# Mutating a minibinder against a winged helix-turn-helix protein from Olivibacter

A tryptophan stood at the head of a loop in the target, a winged helix-turn-helix domain-containing protein from an unclassified Olivibacter. That loop, a neighbouring helix bearing a tyrosine, and a scatter of arginines and lysines made up the site faced by a 93-residue minibinder. All the structures and binding outcomes described here were computed, and none was measured.

Target sequence: MDVKEFLKTNPDINLASIASKMWPTNKSAKTYLSRKLSGEGDRPWTDKDSAKAKEVLKQLSDEIQRLLK

Starting binder sequence: SDLDADLDVDDLGGIKNEKLQSAIKNIKMVKKILKSRKVSKKQRKVLIRNLKSVKKIIRYIKKNNIKDPGKLIKKVQDHLDEVAEVLEDIPPQ

Folding the sequences together gives this model.
């Protein structure tokens, strides 16, 4: 499962929060992410998007690991 | 300056639609970026062109009290997606 599919299918992930961290200067980041995930508006998911999403999820994972120690 | 006139949104207050509020916030944010950062001539042109269109559409929705603005909001979001792609090449503060 790649990161695009993970974000599309996991109900426990707050997409608004993920999007705001991927694009901090975009005040419509939630809608931008939603359109990229669904393909609406011909906004392709790119390797750059995958890298950004993975970095954001890694930061969350690191925080969770620190909490669980 | 031309920028202040092009991207003036002072008359767009009182809008309750969340997507339109976010669009207005994007206009304000990009205006700050254009004043404070090096942006290429091409990037500037694309940003201003799309955000002027967003402003015109929002003004039209407000002035005409459009009851079902869904198609117009999609056009706004198409413009904002173009803006978002340009902003990805401009680092955050």
């Amino acid at each position: 499962m790649d990161v695009k599919e993970f974000l599309k299918t996991n109900p426990d992930i707050n997409l608004a929060s993920i999007a705001s961290k991927m694009w901090p200067t975009n005040k419509s980041a939630k809608t931008y992410l939603s359109r990229k995930l669904s393909g609406e508006g011909d906004r392709p998911w790119t390797d750059k998007d995958s890298a950004k999403a993975k970095e954001v999820l890694k930061q969350l994972s690191d925080e969770i690991q620190r909490l669980l120690k | 300056s031309d920028l202040d006139a092009d991207l003036d949104v002072d008359d767009l207050g009182g809008i309750k639609n969340e997507k339109l509020q976010s669009a207005i916030k994007n206009i304000k944010m990009v205006k700050k970026i254009l004043k404070s950062r090096k942006v290429s001539k091409k990037q500037r042109k694309v940003l201003i062109r799309n955000l002027k269109s967003v402003k015109k559409i929002i003004r039209y929705i407000k002035k005409n009290n459009i009851k079902d603005p869904g198609k117009l909001i999609k056009k706004v979001q198409d413009h904002l997606d173009e803006v978002a792609e340009v902003l990805e090449d401009i680092p955050p503060q």

In the starting model, the binder's helix 2 lay against the target loop at Lys27 and Ser28, while its helix 4 ran past target Thr31, Tyr32, Arg35 and Arg43. Each mutant was made from the incumbent, the best design up to that point, and compared with it. Mutations always refer to the binder.

## 1. p.Ala84Gly

Binder Ala84, in helix 4, rested its methyl group against target Tyr32. Following p.Ala84Gly, the target was predicted to be bound far more weakly than by the starting design. The mutant could not be placed on the target with confidence. Glycine removes the methyl group and makes a helix more flexible, and either effect may have mattered in this sequence.

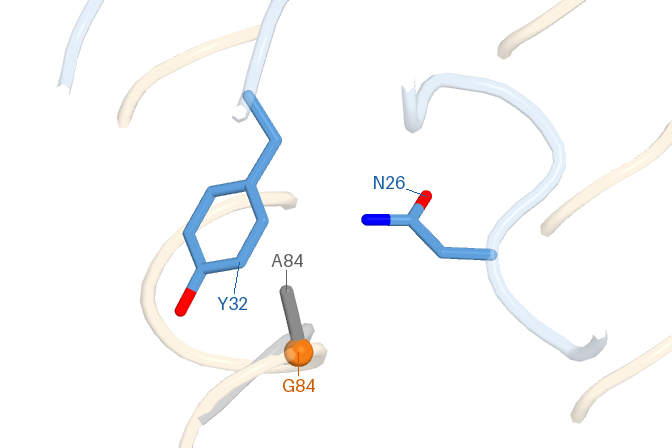
The p.Ala84Gly mutant laid onto the earlier design's pose near target Asn26 and Tyr32, with the old side chain gray, the new one orange and target residues blue. Each close-up shows one of several predicted models, with close polar atoms joined by dashes; the text counts only contacts that most of the models share.

## 2. p.Glu85Met

The next residue of helix 4, Glu85, formed a salt bridge with target Arg43. Carrying p.Glu85Met, the modelled complex appeared far less stable than the incumbent's, and no reliable pose emerged. Methionine has a similar reach to glutamate but no charge, which suggested that the pairing with arginine was important.

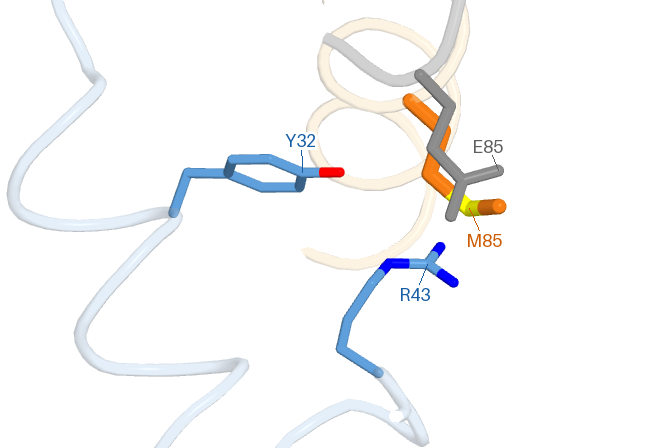
Close-up of p.Glu85Met with target Tyr32 and Arg43.

## 3. p.Ser22Ala

Ser22, in binder helix 2, hydrogen-bonded to the backbone of target Lys27 and lay against target Ser28. With p.Ser22Ala, the binder was predicted to outperform the incumbent, and the mutation was carried forward.

Ala22 kept the contact with Ser28 but gave up the hydrogen bond, and a salt bridge from binder Lys74 to target Glu40 also disappeared. These losses did not explain the gain. Alanine favors helices more than serine does, so it may have steadied helix 2.

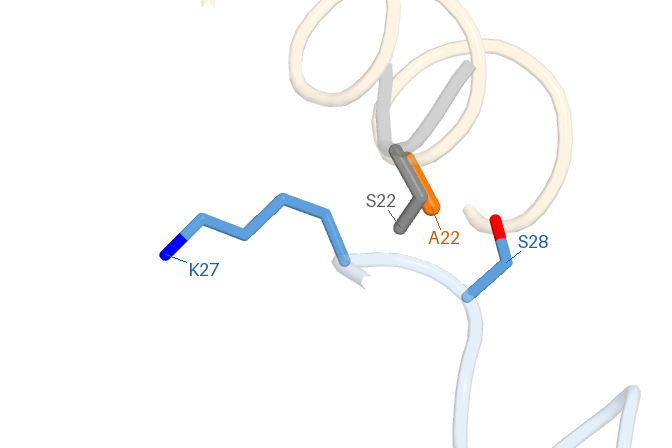
Close-up of p.Ser22Ala with target Lys27 and Ser28.

## 4. p.Lys19Thr + p.Ile33Glu + p.Ala84Thr

In binder helix 2, Lys19 grazed target Thr31 and Ile33 grazed target Thr25, while Ala84 in helix 4 sat against target Tyr32. For this triple mutant, binding was expected to be far weaker than the incumbent's, and its position on the target was uncertain. Threonine branches close to the backbone and suits helices poorly, and glutamate put a charge in place of a hydrophobic group. Any of the three mutations could have been responsible.

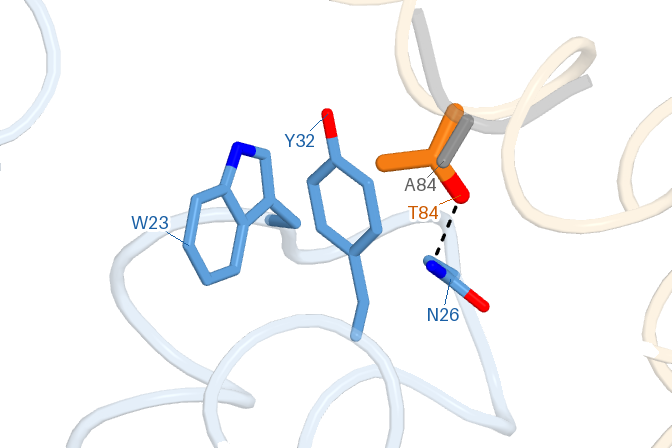
Close-up of p.Ala84Thr with target Trp23, Asn26 and Tyr32.

## 5. p.Gln77Ile + p.Glu82Arg + p.Glu85Ala

Along binder helix 4, Gln77 lay against target Thr31 and Arg35, Glu82 brushed target Arg43, and Glu85 both leaned on Arg43 and paired with its charge. When these three mutations were made, predicted affinity fell steeply, and modelling gave no dependable arrangement of the complex. Two acids near Arg43 had gone, one of them replaced by a positive charge. That was a plausible cause, although the isoleucine's effect could not be separated from it.

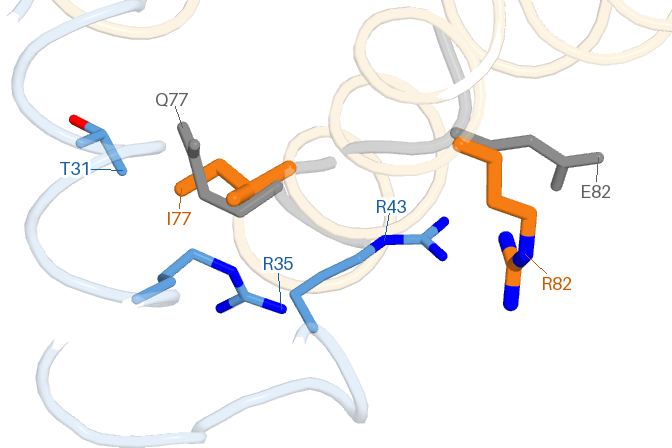
Close-up of p.Gln77Ile and p.Glu82Arg with target Thr31, Arg35 and Arg43.

## 6. p.Asn26Ser

Binder Asn26, in helix 2, nestled against target Lys27 and hydrogen-bonded both to that residue's backbone and to target Ser28. Predicted engagement of the target by the p.Asn26Ser mutant waned sharply.

Ser26 held on to Ser28 but lost its grip on Lys27, and a new salt bridge from binder Glu82 to target Arg43 did not compensate. Serine was probably too short to span the loop as the asparagine amide had.

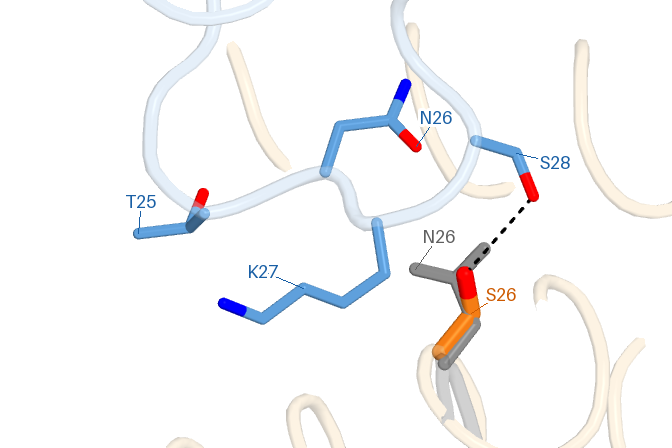
Close-up of binder p.Asn26Ser with target Thr25, Asn26, Lys27 and Ser28.

## 7. p.Glu88Trp

Glu88, late in binder helix 4, touched target Trp23, hydrogen-bonded to target Tyr32 and formed salt bridges with target Lys48 and Lys52, though it also lay near the like charge of target Asp49. Following p.Glu88Trp, the target was predicted to be bound much less well than by the incumbent.

Trp88 lay against target Asn26 and kept none of the glutamate's partners. Target Arg43 also exchanged binder Glu85 for Asp81 and Glu82. A bulky, neutral ring evidently could not replace a carboxylate that served both the tyrosine and the lysines.

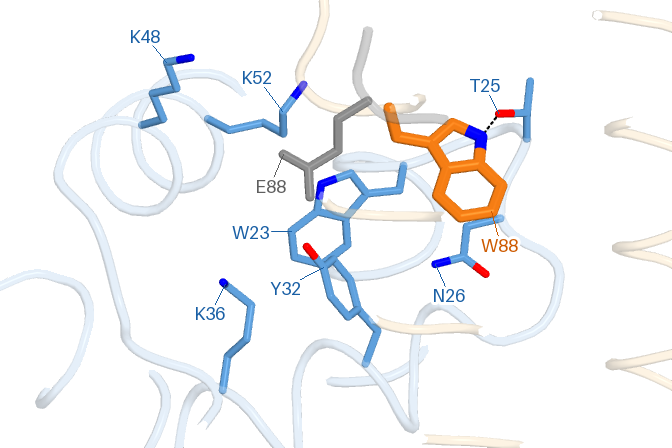
Close-up of p.Glu88Trp with target Trp23, Thr25, Asn26, Tyr32, Lys36, Lys48 and Lys52.

## 8. p.Asp78Gly + p.Asp81Asn + p.Glu85Val

Binder Asp78 and Asp81 each formed a salt bridge with target Arg35, and Asp81 also touched target Tyr32. Glu85, further along helix 4, paired with target Arg43. Carrying all three mutations, the complex appeared far less stable in the prediction than the incumbent's, with no trustworthy pose. Stripping the acids from opposite both arginines was the likely reason, though glycine and valine may also have weakened the helix. No single mutation could be blamed.

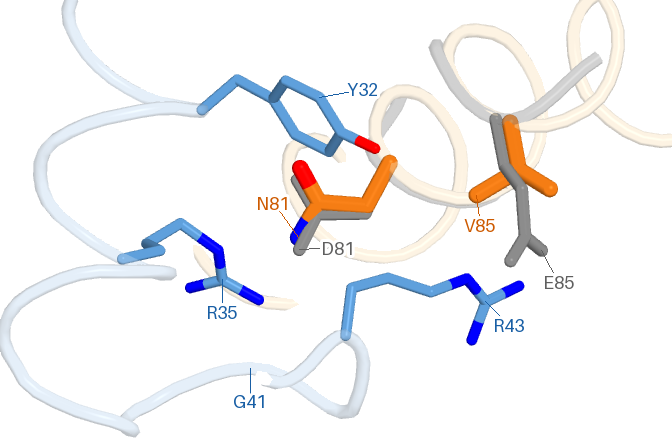
The p.Asp81Asn and p.Glu85Val mutations laid onto the earlier design's pose, with target Tyr32, Arg35, Gly41 and Arg43.

## 9. p.Gln77Leu

Gln77, in binder helix 4, rested on target Thr31 and Arg35 without hydrogen-bonding to either. With p.Gln77Leu, the binder outperformed the incumbent in the prediction and took its place.

Leu77 kept the same neighbours. Elsewhere, target Asn26 gained a hydrogen bond from binder Asn26 and a contact with binder Leu87. Leucine probably suited the threonine methyl group and the arginine's hydrocarbon stem better than a polar amide did. The isoleucine of mutant 5 was also hydrophobic, but it was branched nearer the backbone and came with two charge changes.

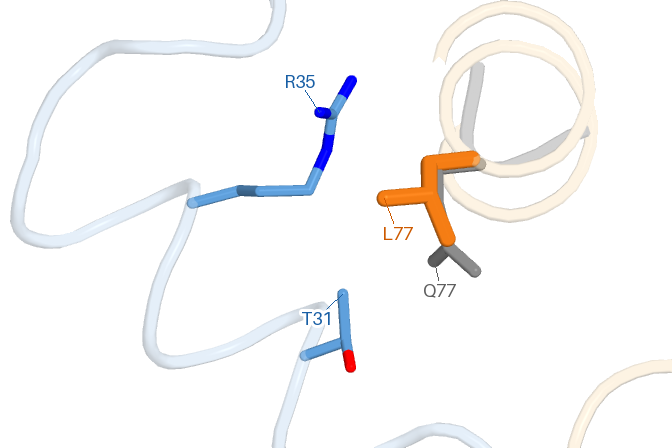
Close-up of p.Gln77Leu with target Thr31 and Arg35.

## 10. p.Glu85Asp

Binder Glu85 still lay against target Arg43 and formed a salt bridge with it. For the p.Glu85Asp mutant, binding was expected to be weaker than the incumbent's.

Asp85 preserved both interactions and added a hydrogen bond to target Tyr32, while binder Glu82 also paired with Arg43. The contacts therefore did not account for the decline. Aspartate is shorter and less favorable in a helix, which may have outweighed the additions. The penalty was milder than with methionine, consistent with a need for charge here.

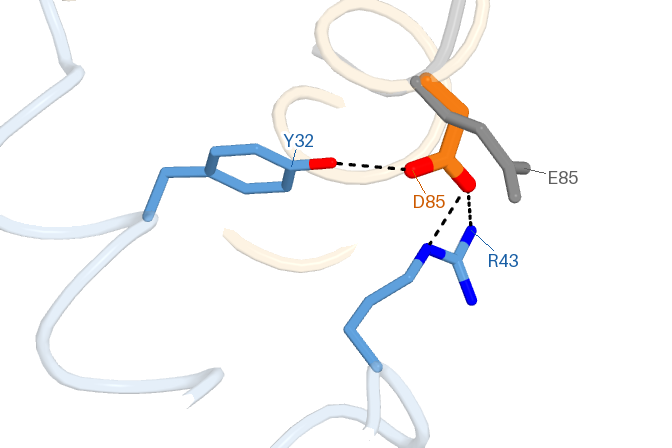
Close-up of p.Glu85Asp with target Tyr32 and Arg43.

## 11. p.Lys19Asp + p.Lys25Glu + p.Ala84Gly

In binder helix 2, Lys19 only skimmed target Thr31, and Lys25 lay against target Lys27. Ala84 in helix 4 still touched target Tyr32. When the binder received these three mutations, its predicted affinity rose, and all three were carried forward.

Asp19 hydrogen-bonded to Thr31, Glu25 stayed against Lys27, and Gly84 made only faint contact with target Asn26 and Tyr32. The backbone of binder Glu85 gained a hydrogen bond to Tyr32, although binder Asp81 lost touch with that ring. Target Thr25 gained a contact with binder Leu87 and a backbone hydrogen bond with binder Ile90.

Exchanging lysines for acids probably suited the positively charged site, and glycine may have let helix 4 settle closer. Yet p.Ala84Gly alone had fared very badly in the starting design. Its effect apparently depended on the surrounding sequence, and the credit belonged to the combination.

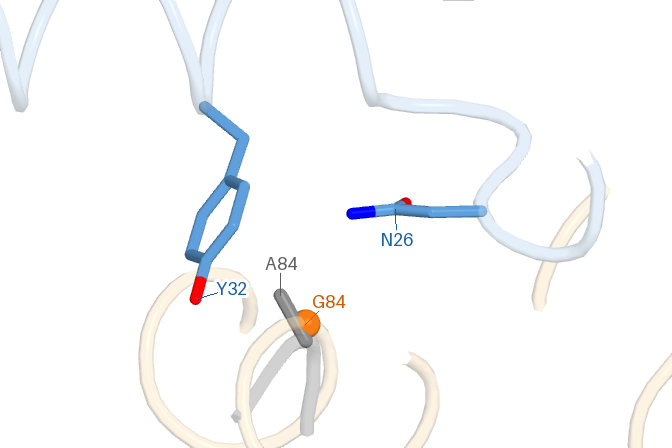
Close-up of p.Ala84Gly with target Asn26 and Tyr32.

## 12. p.Leu87Pro

Leu87, near the end of binder helix 4, now lay against target Thr25 and Asn26. Computed engagement of the target by the p.Leu87Pro mutant dropped sharply, and no convincing pose was found. Proline lacks both leucine's reach and the backbone amide hydrogen that a helix needs, so it probably disturbed the contact and the helix together.

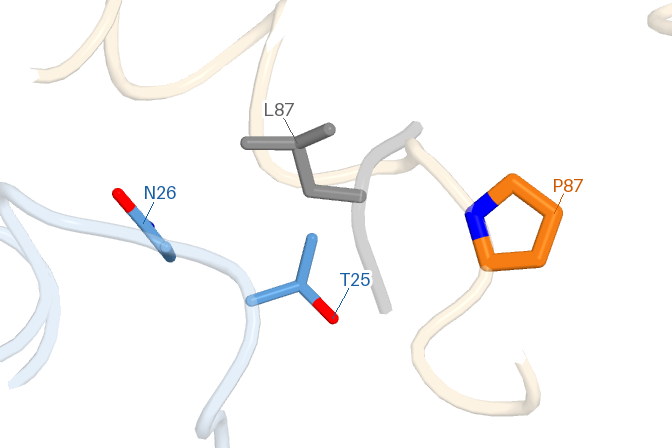
The p.Leu87Pro mutant laid onto the earlier design's pose, with target Thr25 and Asn26.

## 13. p.Leu87Val

The same binder leucine, resting on target Thr25 and Asn26, was next exchanged for valine. Following p.Leu87Val, the target was predicted to be bound far more weakly than by the incumbent.

Val87 scarcely reached Thr25. The hydrogen bond between the two chains' Asn26 residues vanished, as did those from binder Glu85 and Glu88 to target Tyr32. New contacts from binder Asp81 to Tyr32 and from binder Glu82 to target Arg43 did not offset this. Hydrophobic character alone seemed insufficient without leucine's length.

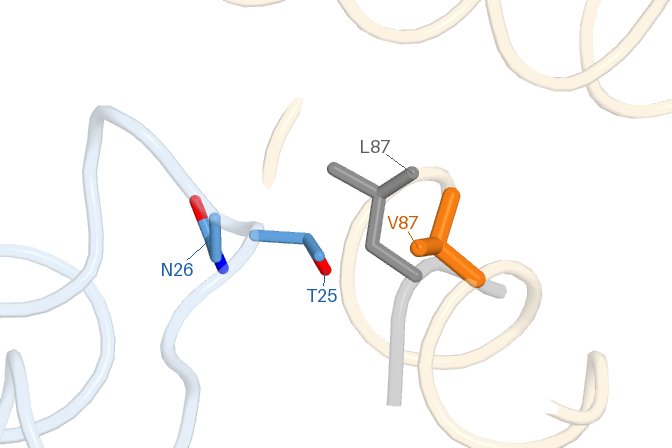
Close-up of p.Leu87Val with target Thr25 and Asn26.

## 14. p.Asp19Gln + p.Glu82Gly + p.Pro92Glu

Binder Asp19 hydrogen-bonded to target Thr31, Glu82 in helix 4 brushed target Arg43, and Pro92 in the terminal loop lay against target Pro24. Carrying these mutations, the modelled complex appeared about as stable as the incumbent's, and the incumbent was retained.

Gln19 lost the hydrogen bond, and Gly82 remained marginal to Arg43. Glu92 kept the Pro24 contact and added a backbone hydrogen bond with target Thr25, while binder Asp81 regained target Tyr32. Either these positions were tolerant or their gains and losses cancelled.

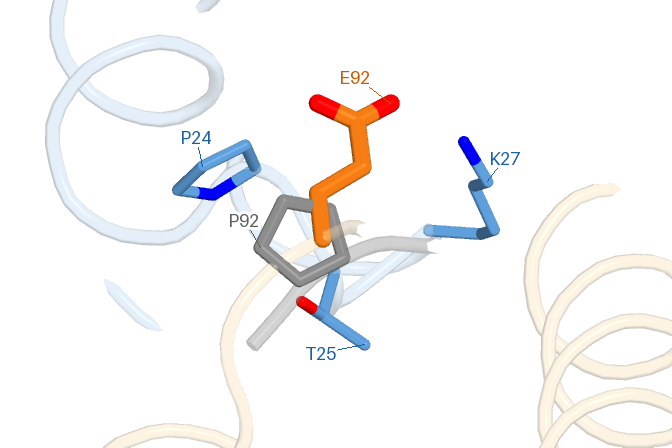
Close-up of p.Pro92Glu with target Pro24, Thr25 and Lys27.

## 15. p.Gly84Val

Binder Gly84 made only slight contact with target Asn26 and Tyr32. With p.Gly84Val, the binder was predicted to underperform the incumbent by a wide margin.

Val84 pressed against both residues, and binder Ala22 and Asp81 picked up contacts. However, the Glu85 backbone lost its hydrogen bond to Tyr32, binder Met29 left target Lys27, and Asp81 no longer lay against target Arg35. The branched side chain probably acted as a wedge that shifted the binder.

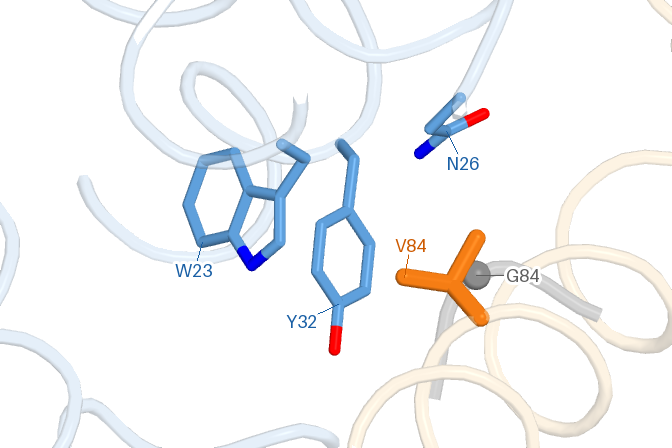
Close-up of p.Gly84Val with target Trp23, Asn26 and Tyr32.

## 16. p.Asp19Leu + p.Gly84Gln + p.Pro91His

Binder Asp19 hydrogen-bonded to target Thr31, Gly84 sat lightly by target Asn26 and Tyr32, and Pro91 in the terminal loop grazed target Thr25. For this mutant, binding was expected to be far weaker than the incumbent's.

Leu19 lost the hydrogen bond, and His91 found no lasting partner. Gln84 touched target Trp23, Asn26 and Tyr32 and hydrogen-bonded to that asparagine, while binder Glu88 gained a hydrogen bond to Trp23. Helix 2 meanwhile loosened, losing the links from binder Ala22, Asn26 and Met29 to target Ser28, Asn26 and Lys27, respectively. As with valine, bulk at position 84 may have displaced the binder, although the other mutations could have contributed.

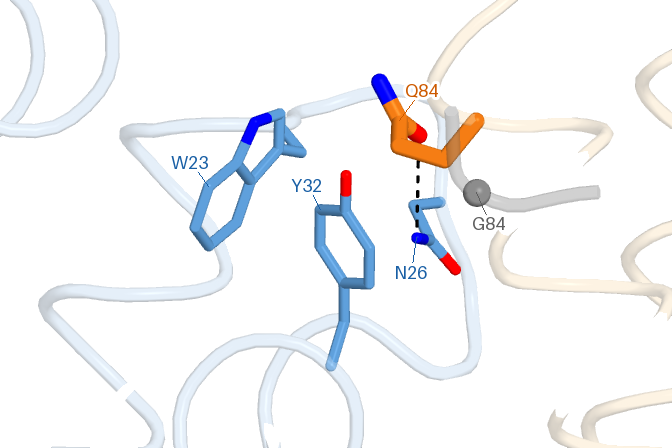
Close-up of p.Gly84Gln with target Trp23, Asn26 and Tyr32.

## The best design

Mutant 11 was the best overall, carrying p.Lys19Asp + p.Ser22Ala + p.Lys25Glu + p.Gln77Leu + p.Ala84Gly relative to the start. It was predicted to bind far better than the starting design, and its interface was modelled with confidence.

Final binder sequence: SDLDADLDVDDLGGIKNEDLQAAIENIKMVKKILKSRKVSKKQRKVLIRNLKSVKKIIRYIKKNNIKDPGKLIKKVLDHLDEVGEVLEDIPPQ

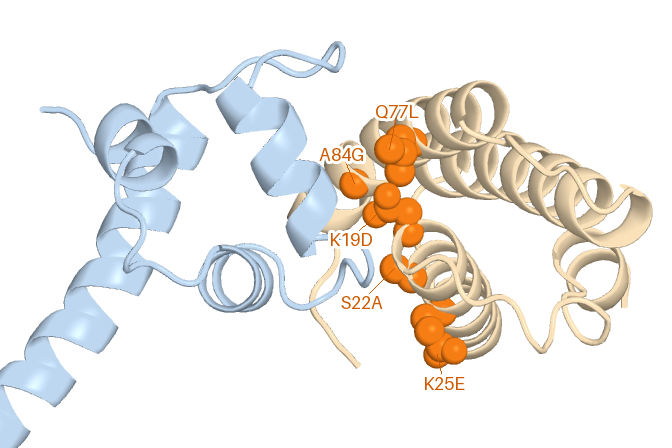
The whole final complex, with the target pale blue, the binder pale orange and the side chains that differ from the start shown as orange spheres.

## What the predictions favored

The predictions favored an acidic face on binder helix 4. Glutamate was preferred at position 85, opposite target Arg43, and at 88, beside target Tyr32 and Lys48. Asp78 and Asp81 paired with target Arg35, and Asp89 with Lys48, though none was tested alone. Leucine was favored at 77, against target Thr31 and Arg35, and at 87, against target Thr25 and Asn26. Position 84 appeared to need a very small residue, with glycine succeeding only alongside other mutations.

On binder helix 2, the predictions favored asparagine at 26 to hydrogen-bond with the target loop, and alanine over serine at 22. Acids at 19 and 25 belonged to the best combination, while positions 19, 82 and 92 tolerated a joint change.

The changes to avoid were neutralizing binder Glu85 or Glu88, shortening Asn26, Glu85 or Leu87, placing proline in helix 4, and adding bulk at 84. Extra contacts made by a new side chain gave no predicted benefit when the binder's existing hold on the target loop and Tyr32 loosened in exchange.